Shaping a nanobody against YciH

The target is the bacterial stress response translation initiation inhibitor YciH: MAKNSRLVYSSDTGRVPQPKKQAAAPTGDGIARVRREKKGRGGKTVTTISGLRLSAAELKTLASELKRKCGSGGSVVDGVIEIQGDKVDVVLAELAKRDYQAKRAGG

The starting binder is a nanobody: QVQLVESGGGLVQAGGSLRLSCAASGFTFGDYFMAWYRQAPGKQRELVAAILGEDGAIYADFVKGRFTISRGNAKNTVYLQMNSLSVEDTAVYYCATSEAFGISRGMDYWGQGTQVTVSS

Here is the predicted structure of the unmutated complex.
Amino acid sequence: MAKNSRLVYSSDTGRVPQPKKQAAAPTGDGIARVRREKKGRGGKTVTTISGLRLSAAELKTLASELKRKCGSGGSVVDGVIEIQGDKVDVVLAELAKRDYQAKRAGG
Amino acid sequence: QVQLVESGGGLVQAGGSLRLSCAASGFTFGDYFMAWYRQAPGKQRELVAAILGEDGAIYADFVKGRFTISRGNAKNTVYLQMNSLSVEDTAVYYCATSEAFGISRGMDYWGQGTQVTVSS
Repeated sequence: MAKNSRLVYSSDTGRVPQPKKQAAAPTGDGIARVRREKKGRGGKTVTTISGLRLSAAELKTLASELKRKCGSGGSVVDGVIEIQGDKVDVVLAELAKRDYQAKRAGG
Repeated sequence: QVQLVESGGGLVQAGGSLRLSCAASGFTFGDYFMAWYRQAPGKQRELVAAILGEDGAIYADFVKGRFTISRGNAKNTVYLQMNSLSVEDTAVYYCATSEAFGISRGMDYWGQGTQVTVSS
């Protein structure tokens, strides 16, 4: 089985994203929740990311990078990033590379 | 009573290999991240590698493809295959786990550590 891909090695802990100290603070503990959810009548799997302390512009940029890394579509709605497919592991890795804190949430 | 027990450390010549093991118990493994950290004398503890899901992993830059983190078939065992070791890899290696993960956050639960010593 060819799913032995290691996440990108040389840039895994690359430039820590510029500090987000001045980001508009959402409520909560600042730990992103990454959820695998089903959406629509067909029950399609999506991956949602909520709880990030990022501005709207920063969220849009992050969502674009996540879509690219996941090879899938997605959007940002009301501060929540949605990525088509079951991409929880890829998303967690990308958030970690950017020094965000994250946890799995929901089922 | 989260328990983490490391093994597999020891003395090895530069260029050699070691495989570390971590036996974990006391929590629901699907809800927790598993990671290896290390601490050399006089230095801060630093992340080596973490498993972020079924297949996802992250590695520190100094690993440079030399180490591989993996999960055993039973999910409650985590391995660190260490190849091409150099003297700068000499450290105590710790297994760690937590429900939340971030490189700067650290982990909630730690093993006792296993010493790896690389001689030139």

The site spans a target helix carrying Asp89, Leu92, Ala93 and Ala96, a strand running from Gln101 to Arg104, and the loop residues Ile31 and Asp99. The nanobody meets it with all three binding loops: CDR1 through Phe33, CDR2 around Leu52 to Asp55, and CDR3 around Ala100 to Arg105. Numbering is sequential along each chain and follows no antibody scheme.

All structures and effects on affinity here are computed estimates, not measurements. Each step mutates the working design, the best so far, and is compared with it.

Step 1. What happens with G53F in CDR2, where Gly53 only grazes target Asp89 and Arg104?

Result: Predicted affinity increases, and G53F is kept. The binder shifts, and Phe53 rests against target Leu92 and Arg104 while its backbone hydrogen-bonds to Asp89. The ring probably covers surface that glycine leaves open.

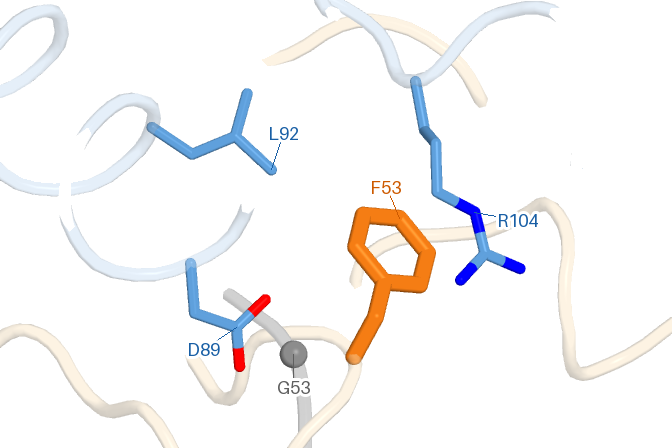
G53F beside target Asp89, Leu92 and Arg104, with the old residue gray, the new one orange and target residues blue. Dashes in these pictures mark polar contacts in a single prediction; the description keeps to bonds found in a majority of the models.

Step 2. How do D31N, L52F and E54S fare together? Asp31 in CDR1 brushes target Arg104, and Leu52 lies against target Asp89 and Ala93. Glu54 forms a salt bridge with target Arg36 and both touches and hydrogen-bonds to Asp89.

Result: The set is expected to enhance affinity and joins the working design. In an adjusted pose, Asn31 hydrogen-bonds to target Arg104, Phe52 adds contact with Leu92, and Ser54 keeps the backbone bond to Asp89 without the salt bridge. Fuller packing and less negative charge near Asp89 may both help, but their shares cannot be separated.

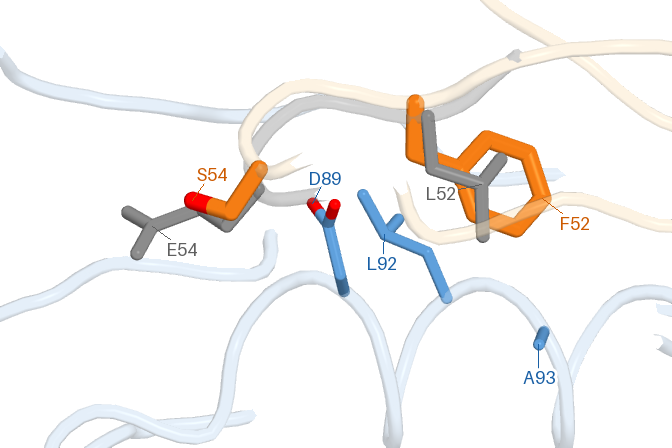
L52F and E54S with target Asp89, Leu92 and Ala93, the old binder overlaid on the new pose.

Step 3. What does D55H do in CDR2, where Asp55 makes only glancing contact with target Asp89?

Result: Predicted affinity is lower, so Asp55 stays. His55 gains a backbone hydrogen bond to target Asp89 as the binder moves, which does not explain the decline.

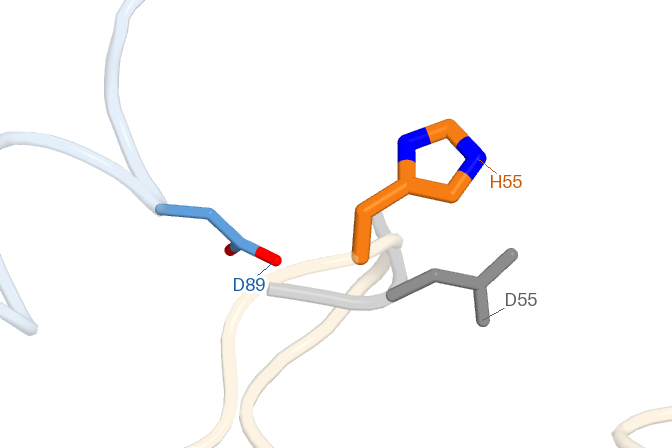
D55H beside target Asp89.

Step 4. Arg105 in CDR3 leans on target Gln101. What follows from R105V?

Result: Predicted affinity is essentially unchanged, and Arg105 is retained. After a shift, Val105 still meets target Gln101, as does binder Ala100. This contact seems not to need a positive charge.

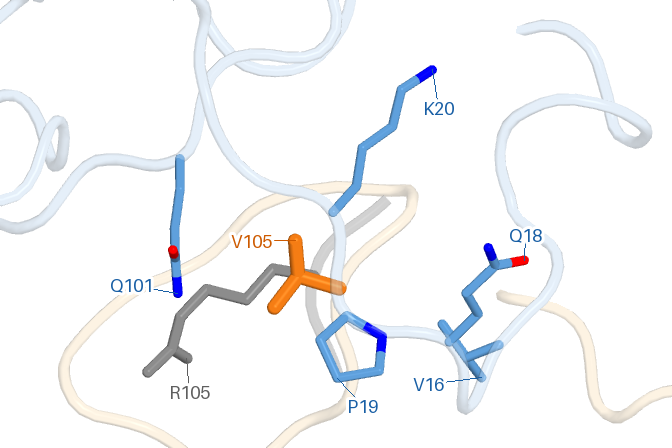
R105V with target Val16, Gln18, Pro19, Lys20 and Gln101, the old binder overlaid on the new pose.

Step 5. What if F53G restores glycine, replacing the residue that covers target Leu92 and Arg104 and bonds through its backbone to Asp89?

Result: Predicted affinity decreases sharply, and Phe53 remains. Gly53 scarcely reaches target Asp89, binder Asn31 and Gly56 lose their hydrogen bonds, and binder Asp55 approaches the like-charged Asp89. Despite some new contacts elsewhere, this version of the loop appears to rely on the ring for its seating.

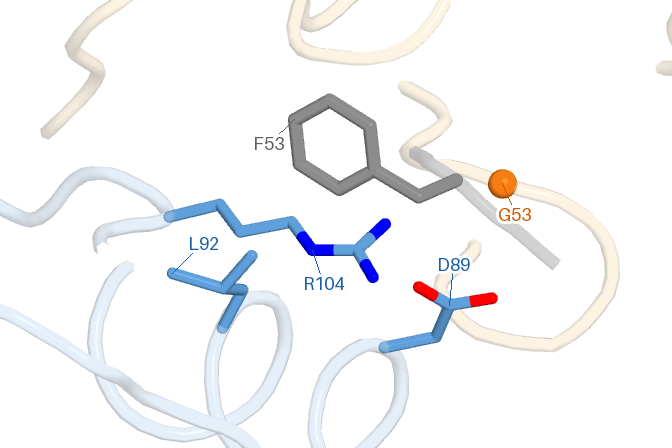
F53G with target Asp89, Leu92 and Arg104.

Step 6. What comes of S54N, A57Y and Y59F in CDR2? The Ser54 backbone bonds to target Asp89, Ala57 has no lasting contact, and Tyr59 skims target Leu7 and Tyr9.

Result: Predicted affinity is much lower, and the set is dropped. The variant cannot be placed reliably on the target, so no contacts reveal which mutation is responsible.

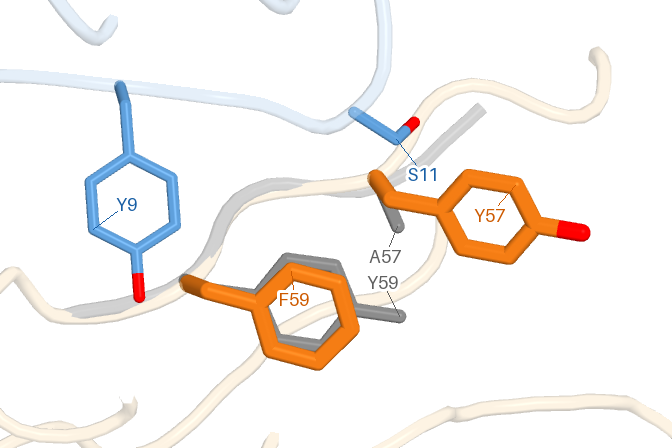
Y59F and A57Y with target Tyr9 and Ser11, the variant overlaid on the earlier pose.

Step 7. Phe52 sits against Asp89, Leu92 and Ala93 of the target helix. How does F52N fare?

Result: This mutation is expected to reduce affinity greatly, so Phe52 stays. No dependable binding arrangement emerges. A small polar amide is probably a poor substitute for a ring over nonpolar leucine and alanine.

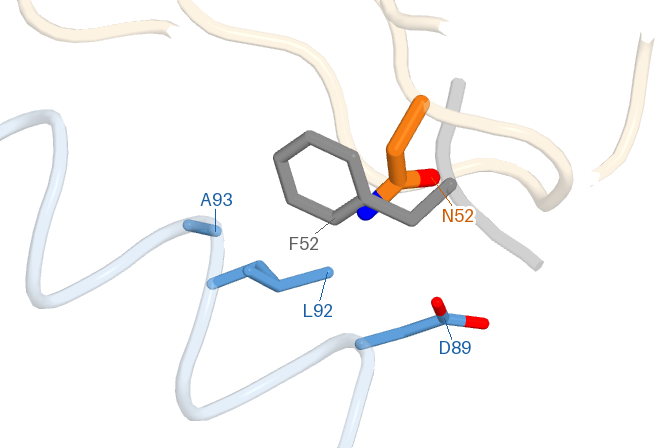
F52N with target Asp89, Leu92 and Ala93.

Step 8. What do S54K, I103E and R105L do? Ser54 bonds to target Asp89, while in CDR3 Ile103 now touches target Leu7 and Arg105 touches target Gln101.

Result: Predicted affinity decreases steeply, and none is kept. The modelled complex is uncertain. Putting a charge in place of nonpolar Ile103 may be costly, but that mutation is not tested alone.

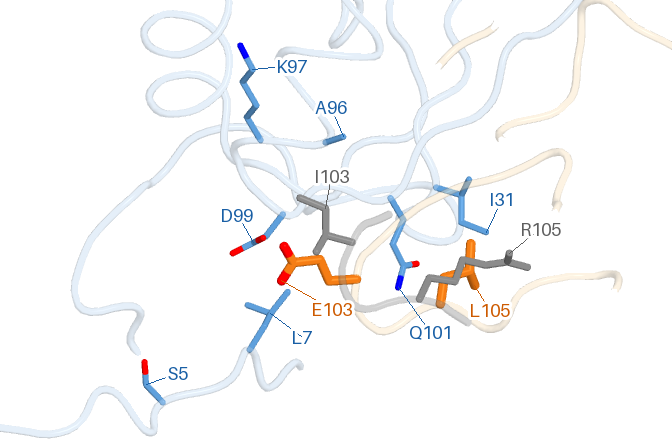
I103E and R105L with target residues including Leu7, Ala96, Asp99 and Gln101.

Step 9. What about F52L, S54E and G56S? Phe52 covers target Asp89, Leu92 and Ala93, and the backbones of Ser54 and Gly56 bond to Asp89.

Result: Predicted affinity is lower, and the working design stands. Leu52 misses target Leu92, while Ser56 touches and hydrogen-bonds to Asp89. Glu54 regains the salt bridge with target Arg36 but also lies near target Asp86. Lost packing and charge repulsion plausibly outweigh the gains.

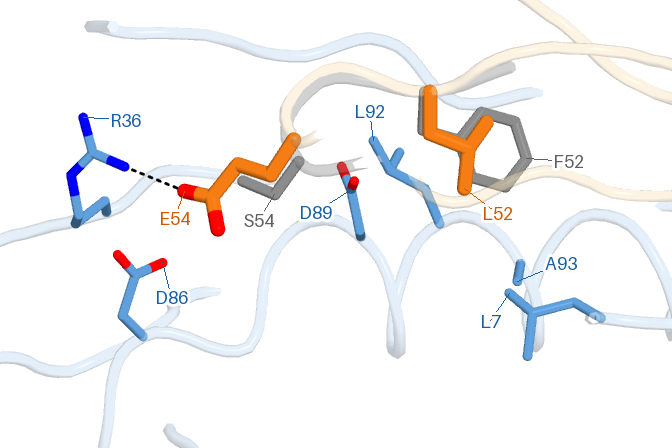
F52L and S54E with target residues including Arg36, Asp86, Asp89 and Leu92.

Step 10. What is the effect of F53W, S54N and F101L? Phe53 rests on target Leu92 and Arg104 and, like Ser54, bonds to Asp89. Phe101 in CDR3 touches target Ala96 and pairs backbone to backbone with Ala102.

Result: The combination is expected to reduce affinity severely and is discarded. With no trustworthy pose, crowding by Trp53 and poorer packing by Leu101 are only possibilities.

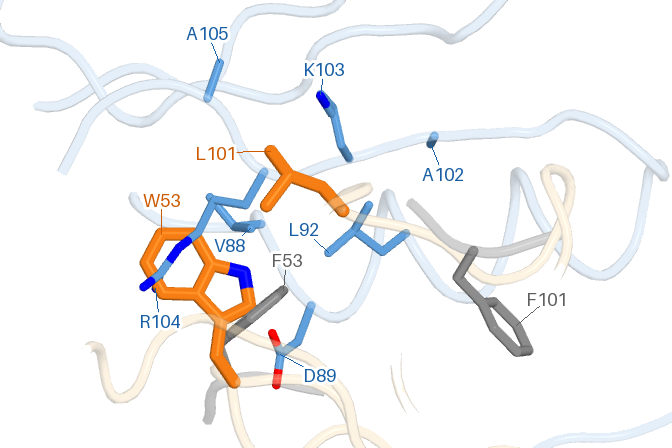
F53W and F101L with target residues including Asp89, Leu92, Ala102 and Arg104, the variant overlaid on the earlier pose.

Step 11. How do F53G, G56V and S104R act together? Phe53 covers target Leu92 and Arg104, its backbone and that of Gly56 bond to Asp89, and Ser104 in CDR3 just reaches target Asp99.

Result: Predicted affinity is higher, and all three are carried forward. The binder resettles, with Val56 against target Asp89 and Val90, Ile58 against target Lys97, and binder Arg104 in a salt bridge with target Asp99. Gly53 makes little contact, and binder Asn31 and Ser54 lose their hydrogen bonds. Since F53G alone sharply lowers predicted affinity, the new helix packing, the salt bridge or both probably more than compensate.

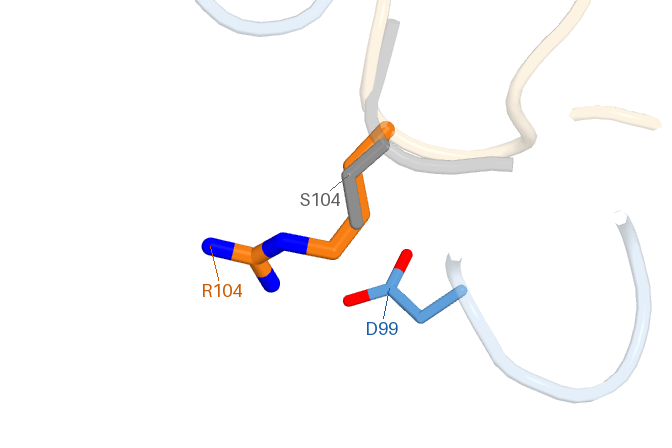
S104R with target Asp99, the old binder overlaid on the new pose.

Step 12. Gly53 again only grazes target Asp89 and Arg104. What does G53W bring?

Result: Predicted affinity is far lower, so Gly53 stays. Trp53 and Ser54 hydrogen-bond to target Asp89, but the binder moves: Gly30 loses its bond to target Arg104, Val56 leaves Val90, and Ile58 leaves Ala93. Phenylalanine suits the earlier loop, yet the larger tryptophan seems to unseat this one.

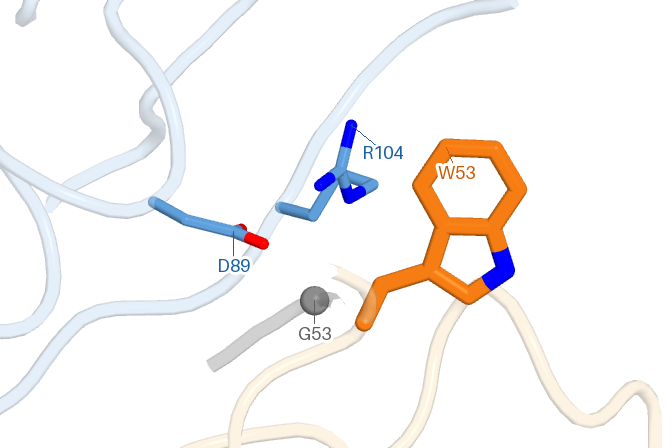
G53W with target Asp89 and Arg104.

Step 13. Met107 in CDR3 has no consistent contact with the target. What happens with M107F?

Result: Predicted affinity decreases greatly, and Met107 is retained. Phe107 also stays off the target, while a shift brings binder Phe52 onto target Ala96. These contacts do not account for the loss, though an effect on loop shape is possible.

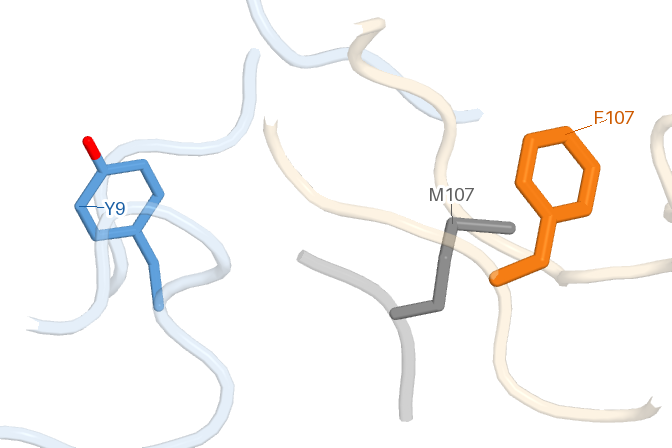
M107F with target Tyr9.

Step 14. What follows from F33A, G53R and E99V? Phe33 in CDR1 lies on target Leu92 and Lys103. Gly53 brushes target Asp89 and Arg104, and Glu99 in CDR3 brushes target Ala102 and Lys103.

Result: The set is expected to reduce affinity strongly and is rejected. No reliable complex is found. Adding an arginine and removing an acid near the target's positively charged strand could be unfavorable, but the cause is unresolved.

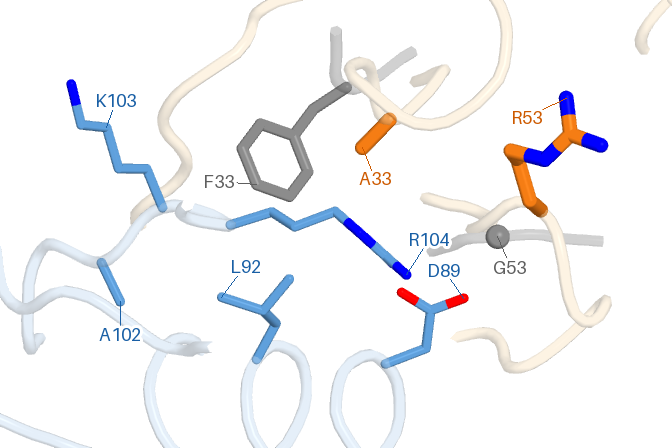
F33A and G53R with target Asp89, Leu92, Ala102, Lys103 and Arg104.

Step 15. How do F33T, S54G and Y109W fare? Phe33 meets target Leu92 and Lys103, Ser54 now only skims target Asp89, and Tyr109 in CDR3 has no stable contact.

Result: Predicted affinity is about the same, and the working design is left alone. Thr33 and Trp109 make no lasting contact, Gly54 remains marginal, and a shift lets the Gly53 backbone bond to target Asp89. The Phe33 ring seems dispensable here, although the other mutations may mask a cost.

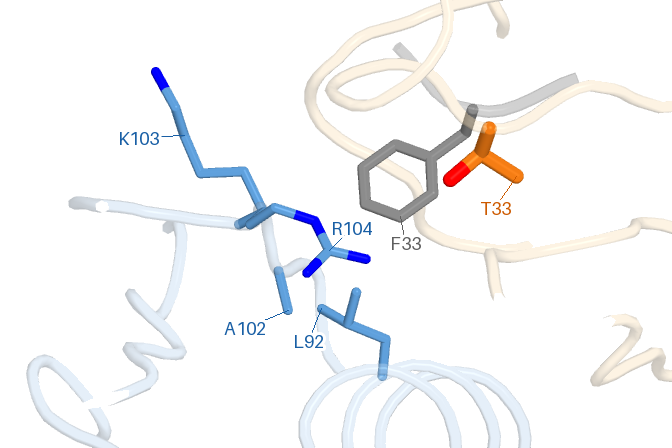
F33T with target Leu92, Ala102, Lys103 and Arg104.

Step 16. What does F33R do alone, replacing that same ring on target Leu92 and Lys103?

Result: Predicted affinity is much lower, so Phe33 stays. In the altered pose Arg33 touches target Leu92 but not Lys103, and binder Gly30 loses its bond to target Arg104. Given that threonine is tolerated in step 15, repulsion from target Lys103 and Arg104 is a likelier reason than loss of the ring.

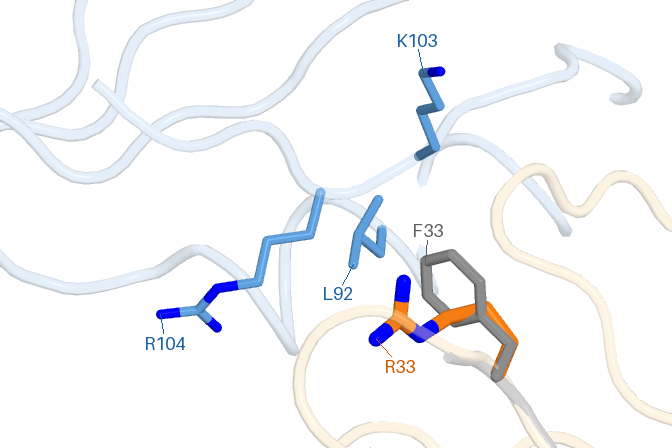
F33R with target Leu92, Lys103 and Arg104, the old binder overlaid on the new pose.

Step 17. What comes of F33W, F52S and V56I? Phe33 contacts target Leu92 and Lys103, Phe52 covers target Asp89, Leu92 and Ala93, and Val56 meets target Asp89 and Val90.

Result: Predicted affinity decreases sharply, and the variant, which has no credible pose, is set aside. A small polar residue at binder position 52 echoes step 7, though the two enlarged side chains may also contribute.

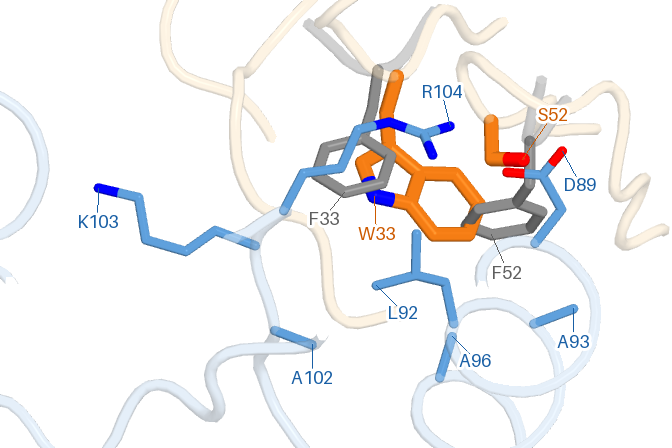
F33W and F52S with target residues including Asp89, Leu92, Ala93 and Lys103, the variant overlaid on the earlier pose.

Step 18. What about N31Q, F33H and F52Y? Asn31 lightly touches target Arg104, Phe33 rests on target Leu92 and Lys103, and Phe52 lies along the helix.

Result: These mutations are expected to reduce affinity greatly and are not adopted. The binder's placement is uncertain. Making both rings beside target Leu92 more polar may hurt, but no mutation can be singled out.

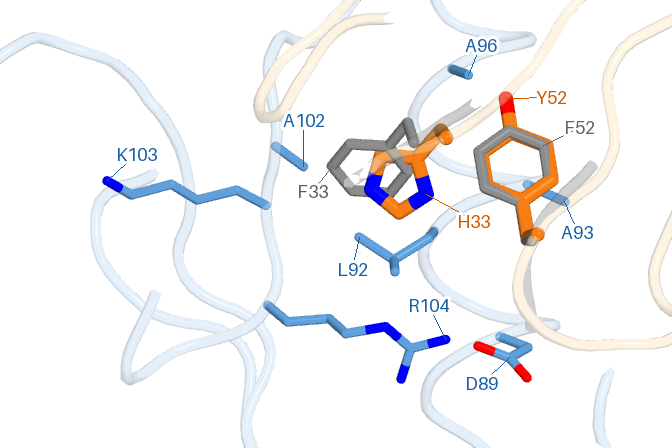
F52Y and F33H with target residues including Asp89, Leu92, Ala93 and Lys103.

Step 19. What do N31T, S54Y and M107L do? Asn31 grazes target Arg104, Ser54 grazes target Asp89, and Met107 has no regular partner on the target.

Result: Predicted affinity is far lower, and the set is dropped. None of the new residues gains appreciable contact. The binder shifts so that its Tyr32 meets target Asp89 and Leu92, while Phe33 loses its packing and Gly30 its hydrogen bond. The harm may be indirect, arising from how the loops sit.

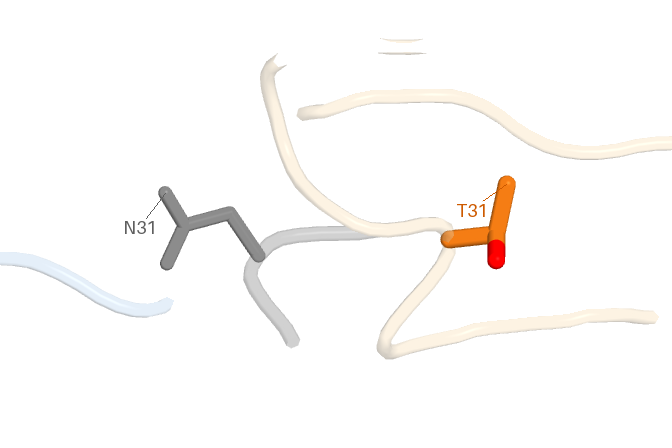
N31T, the old binder overlaid on the new pose, with no target residue near enough to draw.

The best design overall comes from step 11. It carries D31N, L52F, E54S, G56V and S104R, with position 53 back at glycine. Its predicted affinity is far higher than that of the starting binder, and its interface is modelled with confidence.

Its sequence is: QVQLVESGGGLVQAGGSLRLSCAASGFTFGNYFMAWYRQAPGKQRELVAAIFGSDVAIYADFVKGRFTISRGNAKNTVYLQMNSLSVEDTAVYYCATSEAFGIRRGMDYWGQGTQVTVSS

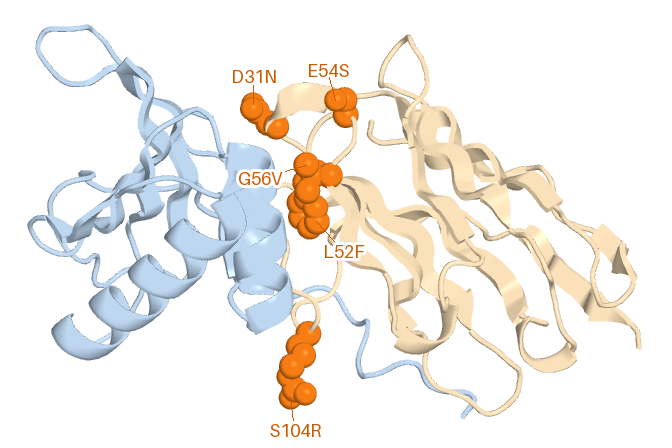
The whole final complex, with the target pale blue, the binder pale orange and side chains that differ from the start as orange spheres.

Against YciH, the predictions favor nonpolar cover along the helix. Binder Phe52 over target Asp89, Leu92 and Ala93 has the clearest support, since every variant replacing it has lower predicted affinity. Binder Val56 and Ile58 extend the cover to Val90 and Lys97, while Phe101 and Ile103 meet Ala96. Binder position 33, between target Leu92 and Lys103, appears to suit an uncharged residue such as phenylalanine.

Around this patch, the favored design uses the backbones of Gly30 and Phe101 to hydrogen-bond to target Arg104 and Ala102. It also offers target Asp99 a positive partner in binder Arg104, whose benefit is seen only together with Val56 and Gly53. Binder position 105 accepts arginine or valine against target Gln101. Position 53 depends on its setting, favoring phenylalanine in the earlier designs and glycine over tryptophan in the final one.

The predictions argue against small polar residues at binder position 52, arginine at 33, histidine at 55 and phenylalanine at 107, even though that last position makes no lasting contact. They also give little reason to chase extra hydrogen bonds to target Asp89 at the expense of packing on the helix.